Biochemist: The target is the periplasmic divalent cation tolerance protein from Alteromonadaceae, and the binder is an antibody Fv.

Target sequence: MSSQFCIVLTTCPTKKQAEKIASELVNLKLAACVQISQPISSFYHWEDEIVTDSEMHLVIKTMSNKLEQAYKLTLSMHPYDIPQWIILDNVSSSESYLNWIKSSLK

Starting design: VH: QVQLQESGPGLVKPSETLSLTCTVSGFSVSDHSLHWVRQAPGKGLEWLGVIRFLGDTVYNTPFTSRLTISVDTSKNQFSLKLSSVTAADTAVYYCARQHRYYLYHWGQGTLVTVSS VL: EIVLTQSPDFQSVTPKEKVTITCRASQSDDIVLHWYQQKPDQSPKLLIKPYDELLSGIPSRFSGSGSGTDFTLTINSLEAEDAATYYCQQTWGPYWTFGQGTKLEIK

Computed backbone of the complex, before any changes:
Amino acid sequence: MSSQFCIVLTTCPTKKQAEKIASELVNLKLAACVQISQPISSFYHWEDEIVTDSEMHLVIKTMSNKLEQAYKLTLSMHPYDIPQWIILDNVSSSESYLNWIKSSLK
Amino acid sequence: QVQLQESGPGLVKPSETLSLTCTVSGFSVSDHSLHWVRQAPGKGLEWLGVIRFLGDTVYNTPFTSRLTISVDTSKNQFSLKLSSVTAADTAVYYCARQHRYYLYHWGQGTLVTVSS
Amino acid sequence: EIVLTQSPDFQSVTPKEKVTITCRASQSDDIVLHWYQQKPDQSPKLLIKPYDELLSGIPSRFSGSGSGTDFTLTINSLEAEDAATYYCQQTWGPYWTFGQGTKLEIK
């Protein structure tokens, strides 16, 4: 029904590609803010071994009515076969921050 | 075991459409990003394009008007069609499966010759 | 549009020697670059992930290095089975590019 504040977690292999995704999301008002971390280490199974990758972590601040378009835009620029796209919904925020998020997406 | 195998005609006439199929096993075509790469005789590897897990395609710029990559989930296959071929399209064609941002699993390749 | 230029195009080498192959990107630092080996009449094979982790089954004599626009593949004690063509490959968003290849032959 009404749009809700949500956070999306995704990753990307390089800082410049992360910055491209972040810039496009903000420019098209599909995210109010995108935060890019220092490199993280990711451990997972692949081909019966545990492997380690270094990648950039992105935290996307947006509203639920923007999610479909934000996902499609991110996929259009993303180098991974299946990019991480974890949606945290039902997120609480201070009222002033939420108002800023909503204002940024108008 | 993940396996990919190219198949199709080895000879195609100029101006016709080159059509290849990649049959896969050990995974579903709908769950992965799948690529076509070619190699002209004595030349290097040339990336043609990808069909991604949501069914969208990305093509290398010179091929955008001639190339179609598609999947057939019922047969667990994906295919390549390249229209209006010339002798410059003579090559070994590989299908490959993406992992993250690189190609790990490759087919063995199939030679297609464009000749009258 | 990133072009990858490898050097040399061809090198004739003696077993046990150290071999270095370079790959230079035409633009954009911070690209992700991989190395593939292709032996005659075979499919390409991935050798090196960007973070110095060798794939299982790849001999430790292979290593990759570099950053920005300049990258190298090193073979620290060449063996006869290493006679092959080597390709660098990059991704920028969903687009893929291969270098023109470097052919190594055993002398």
């Amino acid at each position: 029904m009404s749009s809700q504040f949500c956070i999306v977690l995704t990753t990307c292999p390089t800082k410049k590609q992360a910055e491209k995704i972040a810039s496009e999301l903000v420019n098209l008002k599909l995210a109010a803010c995108v935060q890019i971390s220092q490199p993280i280490s990711s451990f997972y199974h692949w081909e019966d071994e545990i492997v380690t990758d270094s990648e950039m972590h992105l935290v996307i601040k947006t509203m639920s009515n923007k999610l479909e378009q934000a996902y499609k835009l991110t996929l259009s620029m993303h180098p991974y076969d299946i990019p991480q796209w974890i949606i945290l919904d039902n997120v609480s925020s201070s009222e002033s921050y939420l108002n800023w998020i909503k204002s940024s997406l108008k | 075991q993940v396996q990919l195998q190219e198949s199709g005609p080895g000879l195609v006439k100029p101006s016709e459409t080159l059509s290849l199929t990649c049959t896969v096993s050990g995974f579903s075509v709908s769950d992965h990003s799948l690529h076509w790469v070619r190699q002209a005789p004595g030349k290097g590897l040339e990336w043609l394009g990808v069909i991604r897990f949501l069914g969208d395609t990305v093509y290398n710029t010179p091929f955008t008007s001639r190339l179609t990559i598609s999947v057939d989930t019922s047969k667990n296959q994906f295919s390549l069609k390249l229209s209006s071929v010339t002798a410059a399209d003579t090559a070994v064609y590989y299908c490959a499966r993406q992992h993250r941002y690189y190609l790990y699993h490759w087919g063995q390749g199939t030679l297609v010759t464009v000749s009258s | 549009e990133i072009v990858l230029t490898q050097s040399p195009d061809f090198q004739s080498v003696t077993p046990k020697e150290k071999v270095t192959i370079t790959c230079r990107a035409s633009q954009s630092d911070d690209i992700v670059l991989h190395w593939y080996q292709q032996k005659p009449d075979q499919s390409p094979k991935l050798l090196i992930k960007p973070y110095d982790e060798l794939l299982s089954g790849i001999p430790s004599r292979f290593s990759g290095s570099g950053s920005g626009t300049d990258f190298t593949l090193t073979i620290n004690s060449l063996e006869a089975e290493d006679a092959a063509t080597y390709y660098c490959q990059q991704t920028w968003g969903p687009y893929w590019t291969f270098g023109q290849g470097t052919k190594l032959e055993i002398k």

Where does the antibody sit?

Structural biologist: It spans target strands carrying Trp46, Asp53 and Glu55, a loop around Tyr80 and Asp81, and a helix bearing Lys16. Antibody residues are marked heavy or light and numbered sequentially along each chain; all others are the target's. Every structure and outcome here is computed, and none is measured.

Biochemist: Heavy Ser33 rests against Asp81 and hydrogen-bonds to its backbone. Does heavy S33N raise, lower or preserve binding?

Structural biologist: It is predicted to preserve it. Asparagine still touches Asp81 but loses the hydrogen bond, which seems dispensable. The starting design stays.

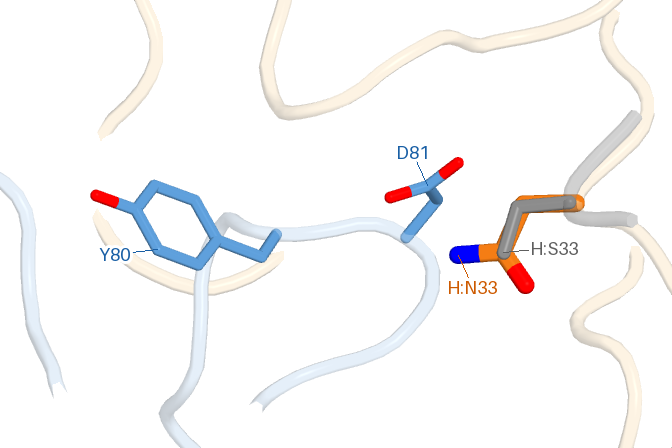
Heavy S33N beside Tyr80 and Asp81, with the old side chain gray, the new one orange and target residues blue. These views use one predicted model apiece and draw its polar contacts as dashes; the text goes by what most predictions agree on, which may be fewer bonds.

Biochemist: Heavy Tyr104 lies against Trp46 and Glu47. True or false: the heavy Y104N mutant binds less tightly than the starting design.

Structural biologist: False; predicted binding is roughly equal. Asparagine only grazes those residues, but a new hydrogen bond from heavy His99 to Tyr44 may compensate. Tyrosine stays.

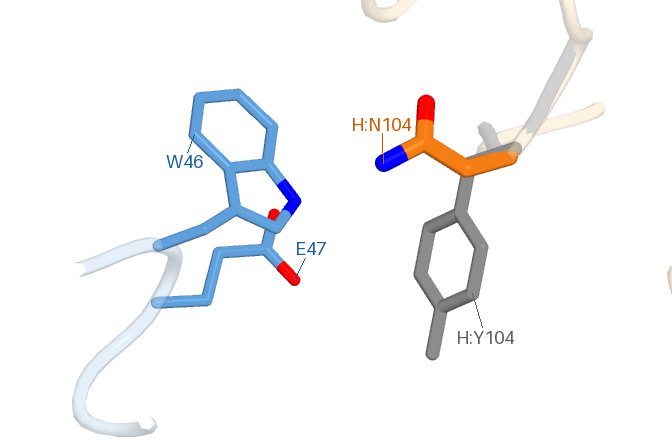
Heavy Y104N beside Trp46 and Glu47.

Biochemist: Light Asp29 forms a salt bridge with Lys16, and light Ser56 hydrogen-bonds to Glu49. True or false: light D29P/S56D makes a weaker binder.

Structural biologist: True, it is predicted to be far weaker and is dropped. Its placement is too uncertain to describe contacts. Proline might distort its loop, or aspartate might repel Glu49.

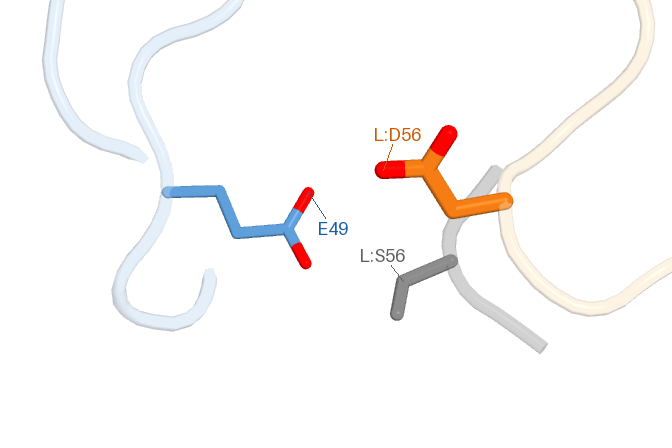
Light S56D with Glu49.

Biochemist: Will light D29S, replacing that partner of Lys16, let the antibody engage more strongly?

Structural biologist: No, about as strongly in the prediction. Serine makes no lasting target contact, so the salt bridge probably contributes little. Aspartate stays.

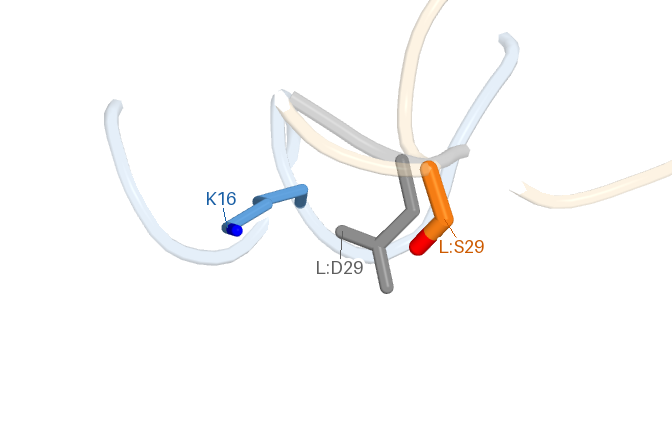
Light D29S with Lys16.

Biochemist: Heavy His99 leans on Trp46 and hydrogen-bonds to it. Does heavy H99F weaken the interaction?

Structural biologist: No, the modelled interaction tightens. Phenylalanine gives up the hydrogen bond but nestles against both Tyr44 and Trp46, suggesting that this aromatic patch prefers a nonpolar ring. This becomes the best design so far.

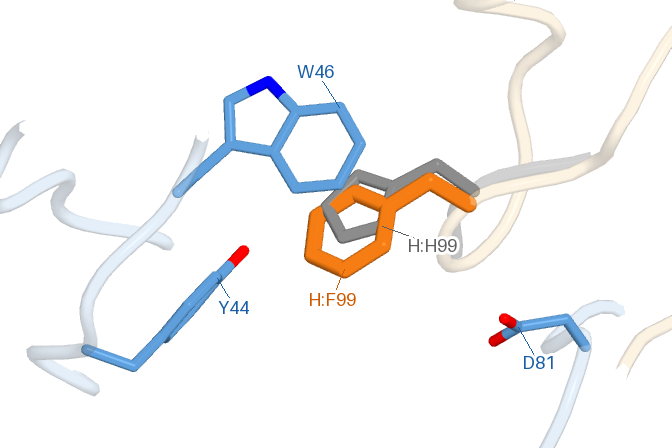
Heavy H99F with Tyr44, Trp46 and Asp81.

Biochemist: Heavy Ser33 contacts Asp81, and light Pro94 sits against Ser76 and Met77. Heavy S33Y with light P94L: good idea or bad?

Structural biologist: Bad idea; predicted binding drops sharply, and neither is kept. Tyrosine touches Asp81 without serine's hydrogen bond, while leucine merely skims Ser76 through Pro79. Added bulk or lost proline rigidity could be responsible.

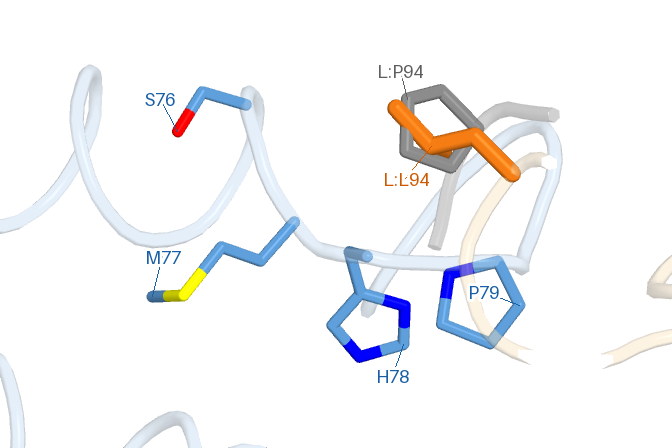
Light P94L with Ser76, Met77, His78 and Pro79.

Biochemist: Heavy Arg97 grazes Trp46. Heavy Arg100 forms salt bridges with Asp53 and Glu55, hydrogen-bonds to Tyr44 and Tyr80, and holds Asp81 through its own backbone. Does heavy R97Q/R100L raise, lower or preserve binding?

Structural biologist: It lowers predicted binding, so both arginines stay. Glutamine has no stable contact. Leucine keeps Tyr44 packing and a backbone bond to Asp81, but cannot pair with the acids. That is the likelier cause, though neither substitution is isolated.

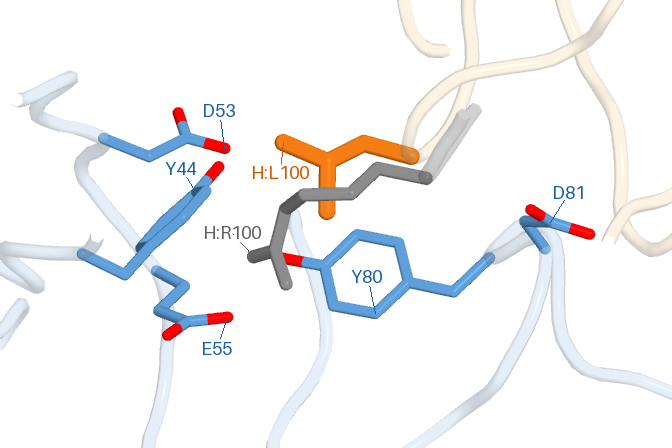
Heavy R100L with Tyr44, Asp53, Glu55, Tyr80 and Asp81.

Biochemist: Heavy Phe99 covers Tyr44 and Trp46, while heavy Arg100 pairs with those acids. True or false: heavy F99H/R100E binds less tightly than the best design so far.

Structural biologist: True, far less tightly by prediction, and it is discarded. No reliable arrangement emerges, but glutamate would plausibly repel Asp53 and Glu55, compounding the loss of phenylalanine.

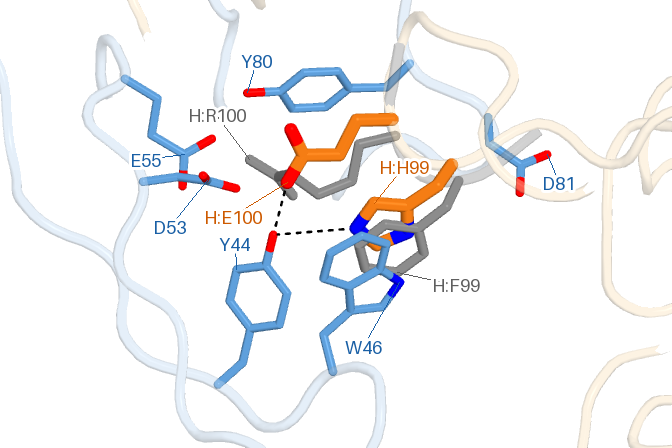
Heavy F99H/R100E with Tyr44, Trp46, Asp53, Glu55, Tyr80 and Asp81.

Biochemist: Heavy Asp31 brushes Ile82; heavy Gln98 touches Asp81 and hydrogen-bonds to the Pro79 backbone. True or false: heavy D31E/Q98K makes a weaker binder.

Structural biologist: True, it is expected to be weaker and is set aside. Both replacements keep the old contacts, which therefore explain little. The heavy Arg100 backbone does lose a hydrogen bond to Asp81, perhaps reflecting a loop shift.

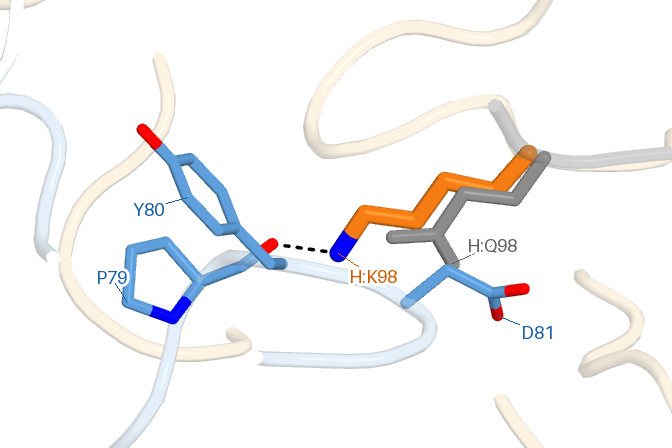
Heavy Q98K with Pro79, Tyr80 and Asp81.

Biochemist: Heavy Tyr102 now only grazes Tyr44, and light Glu53 lies near the target's similarly charged Asp53. Will heavy Y102W with light E53K engage more strongly?

Structural biologist: Yes, more strongly in the prediction. Tryptophan settles against Trp46, and lysine lightly touches Thr52. Better aromatic packing and relief of repulsion could each contribute. Both enter the best design so far.

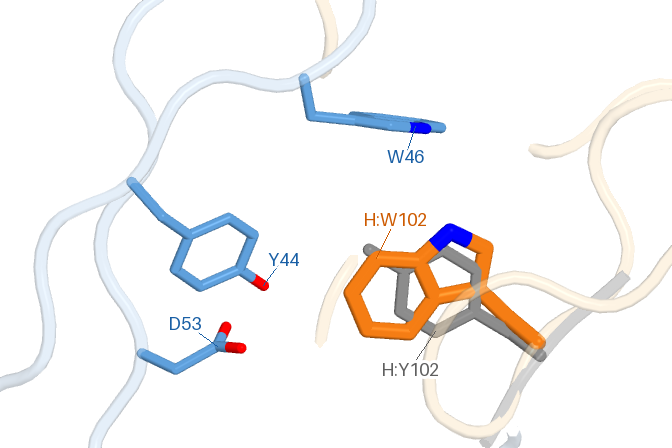
Heavy Y102W with Tyr44, Trp46 and Asp53.

Biochemist: In that design, heavy Phe99 still meets Tyr44 and Trp46. Does heavy F99H alone weaken the interaction?

Structural biologist: Yes, it weakens the computed interaction. Histidine regains its hydrogen bond to Trp46 but loses Tyr44, and heavy Trp102 loses its Trp46 packing. Phenylalanine apparently supports the aromatic cluster, and it stays.

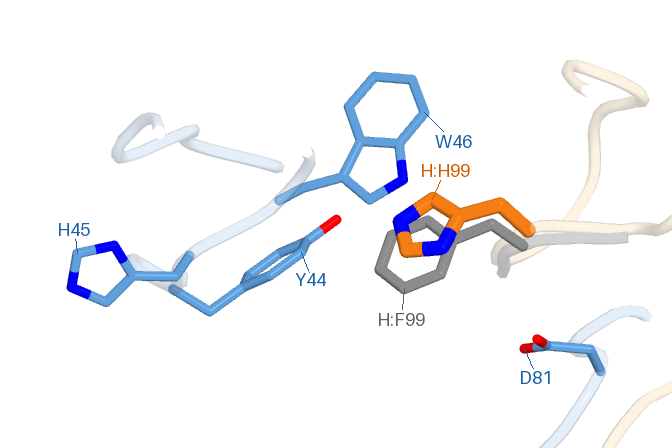
Heavy F99H with Tyr44, His45, Trp46 and Asp81.

Biochemist: Light Ser28 has no persistent target contact. Light S28Q: good idea or bad?

Structural biologist: Neither, really. Predicted binding holds steady. Glutamine just reaches Lys16, probably too lightly to matter, so serine stays.

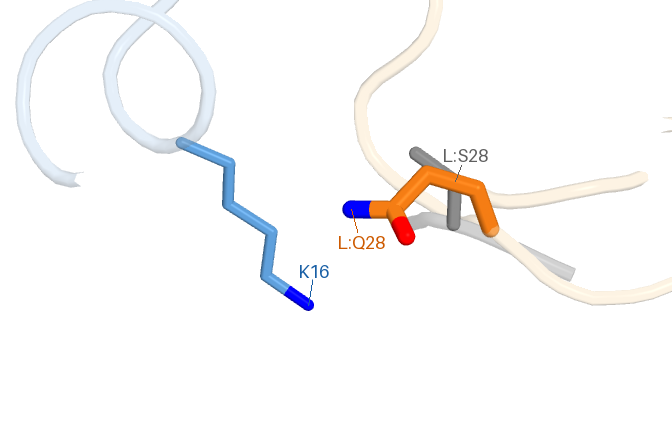
Light S28Q with Lys16.

Biochemist: Light Tyr51 rests on Ser54. Does light Y51R raise, lower or preserve binding?

Structural biologist: It raises predicted binding and joins the best design so far. Arginine keeps that packing and hydrogen-bonds to the backbones of Pro13 and Ser54. Asp53 trades its salt bridges with heavy Arg100 and light Lys49 for a hydrogen bond with heavy Tyr101. The new bonds seemingly outweigh those losses.

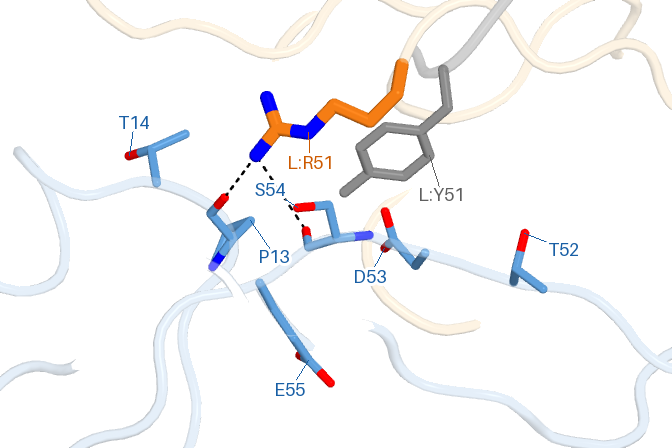
Light Y51R with Pro13, Thr14 and Thr52 through Glu55.

Biochemist: The backbone of light Gly93 hydrogen-bonds to Gln17. True or false: light G93S binds less tightly than the best design so far.

Structural biologist: True, it is modelled to bind less tightly. Serine instead bonds to the Met77 and His78 backbones and touches Pro79, while light Arg51 loses its Ser54 hydrogen bond. A side chain here may shift the fit, so glycine stays.

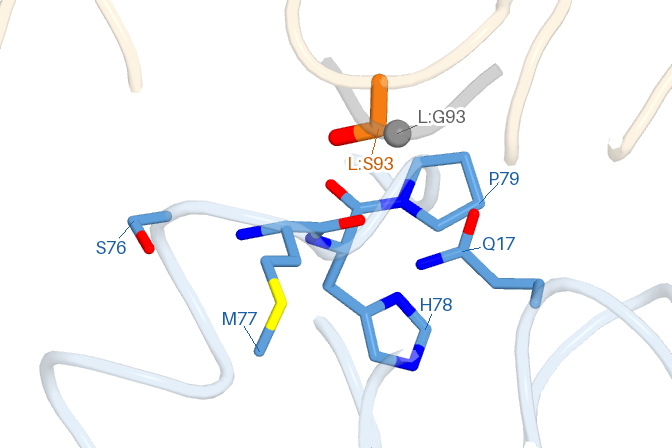
Light G93S with Gln17 and Ser76 through Pro79.

Biochemist: Heavy Phe99 contacts Tyr44 and Trp46, and light Pro50 lies against Asp53. True or false: heavy F99H with light P50H makes a weaker binder.

Structural biologist: True, predicted binding weakens, and neither is kept. Heavy His99 again loses Tyr44, while light His50 touches Pro13 instead of Asp53. Heavy F99H is unfavorable alone, so the light substitution's effect is unclear.

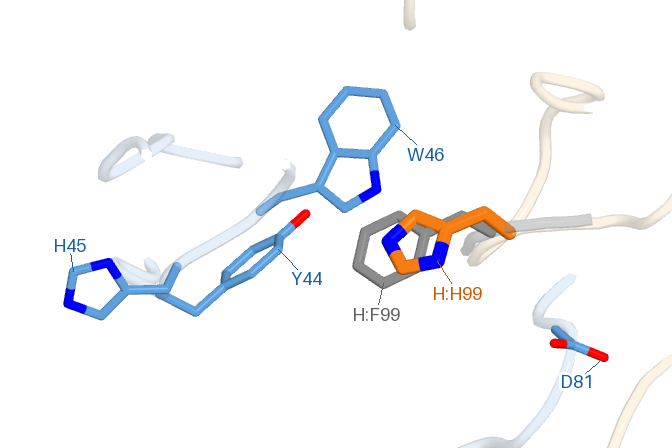
Heavy F99H with Tyr44, His45, Trp46 and Asp81.

Biochemist: Heavy Ser33 now simply rests against Asp81. Will heavy S33T let the antibody engage more strongly?

Structural biologist: No, about as strongly, as computed. Threonine adds a hydrogen bond to the Asp81 backbone, but heavy Phe53 loses contact with Asp81. Again that bond seems to matter little, and serine stays.

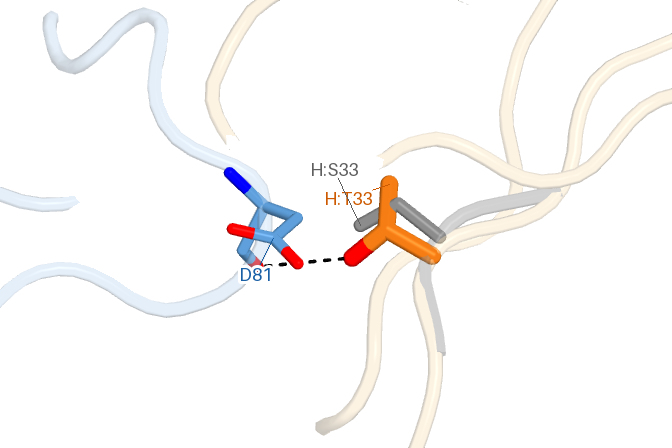
Heavy S33T with Asp81.

Biochemist: Which design is best overall?

Structural biologist: The one carrying heavy H99F/Y102W and light Y51R/E53K. It is predicted to bind far better than the start, with a confidently modelled interface.

Final design: VH: QVQLQESGPGLVKPSETLSLTCTVSGFSVSDHSLHWVRQAPGKGLEWLGVIRFLGDTVYNTPFTSRLTISVDTSKNQFSLKLSSVTAADTAVYYCARQFRYWLYHWGQGTLVTVSS VL: EIVLTQSPDFQSVTPKEKVTITCRASQSDDIVLHWYQQKPDQSPKLLIKPRDKLLSGIPSRFSGSGSGTDFTLTINSLEAEDAATYYCQQTWGPYWTFGQGTKLEIK

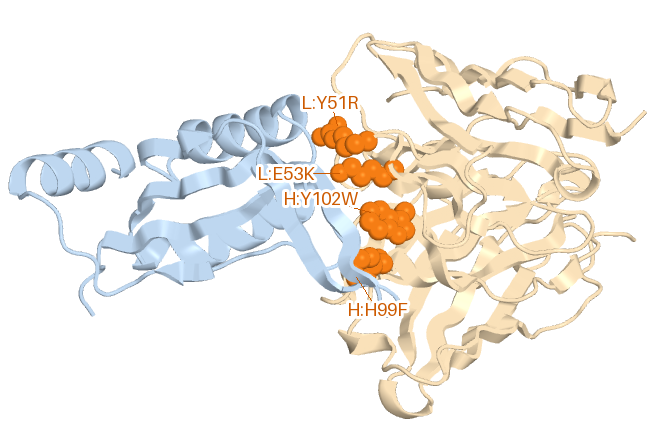
The final complex, with the target pale blue, the antibody pale orange and side chains differing from the start as orange spheres.

Biochemist: What does this target want from a binder?

Structural biologist: The predictions favor a nonpolar ring at heavy 99 against Tyr44 and Trp46, and arginine at light 51 to reach the Pro13 and Ser54 backbones. Tryptophan at heavy 102 and lysine at light 53 are favored as a pair. Heavy Arg100 appears to anchor Glu55, Tyr80 and Asp81, with heavy Gln98 holding Pro79, although both are judged only from double mutants.

They also favor glycine at light 93, while heavy 33 accepts serine, threonine or asparagine. They argue against histidine at heavy 99 and, less certainly, against acids facing Glu49, Asp53 or Glu55, a bulky ring at heavy 33, proline at light 29 and replacing light Pro94. An added hydrogen bond helps little if the surrounding fit suffers.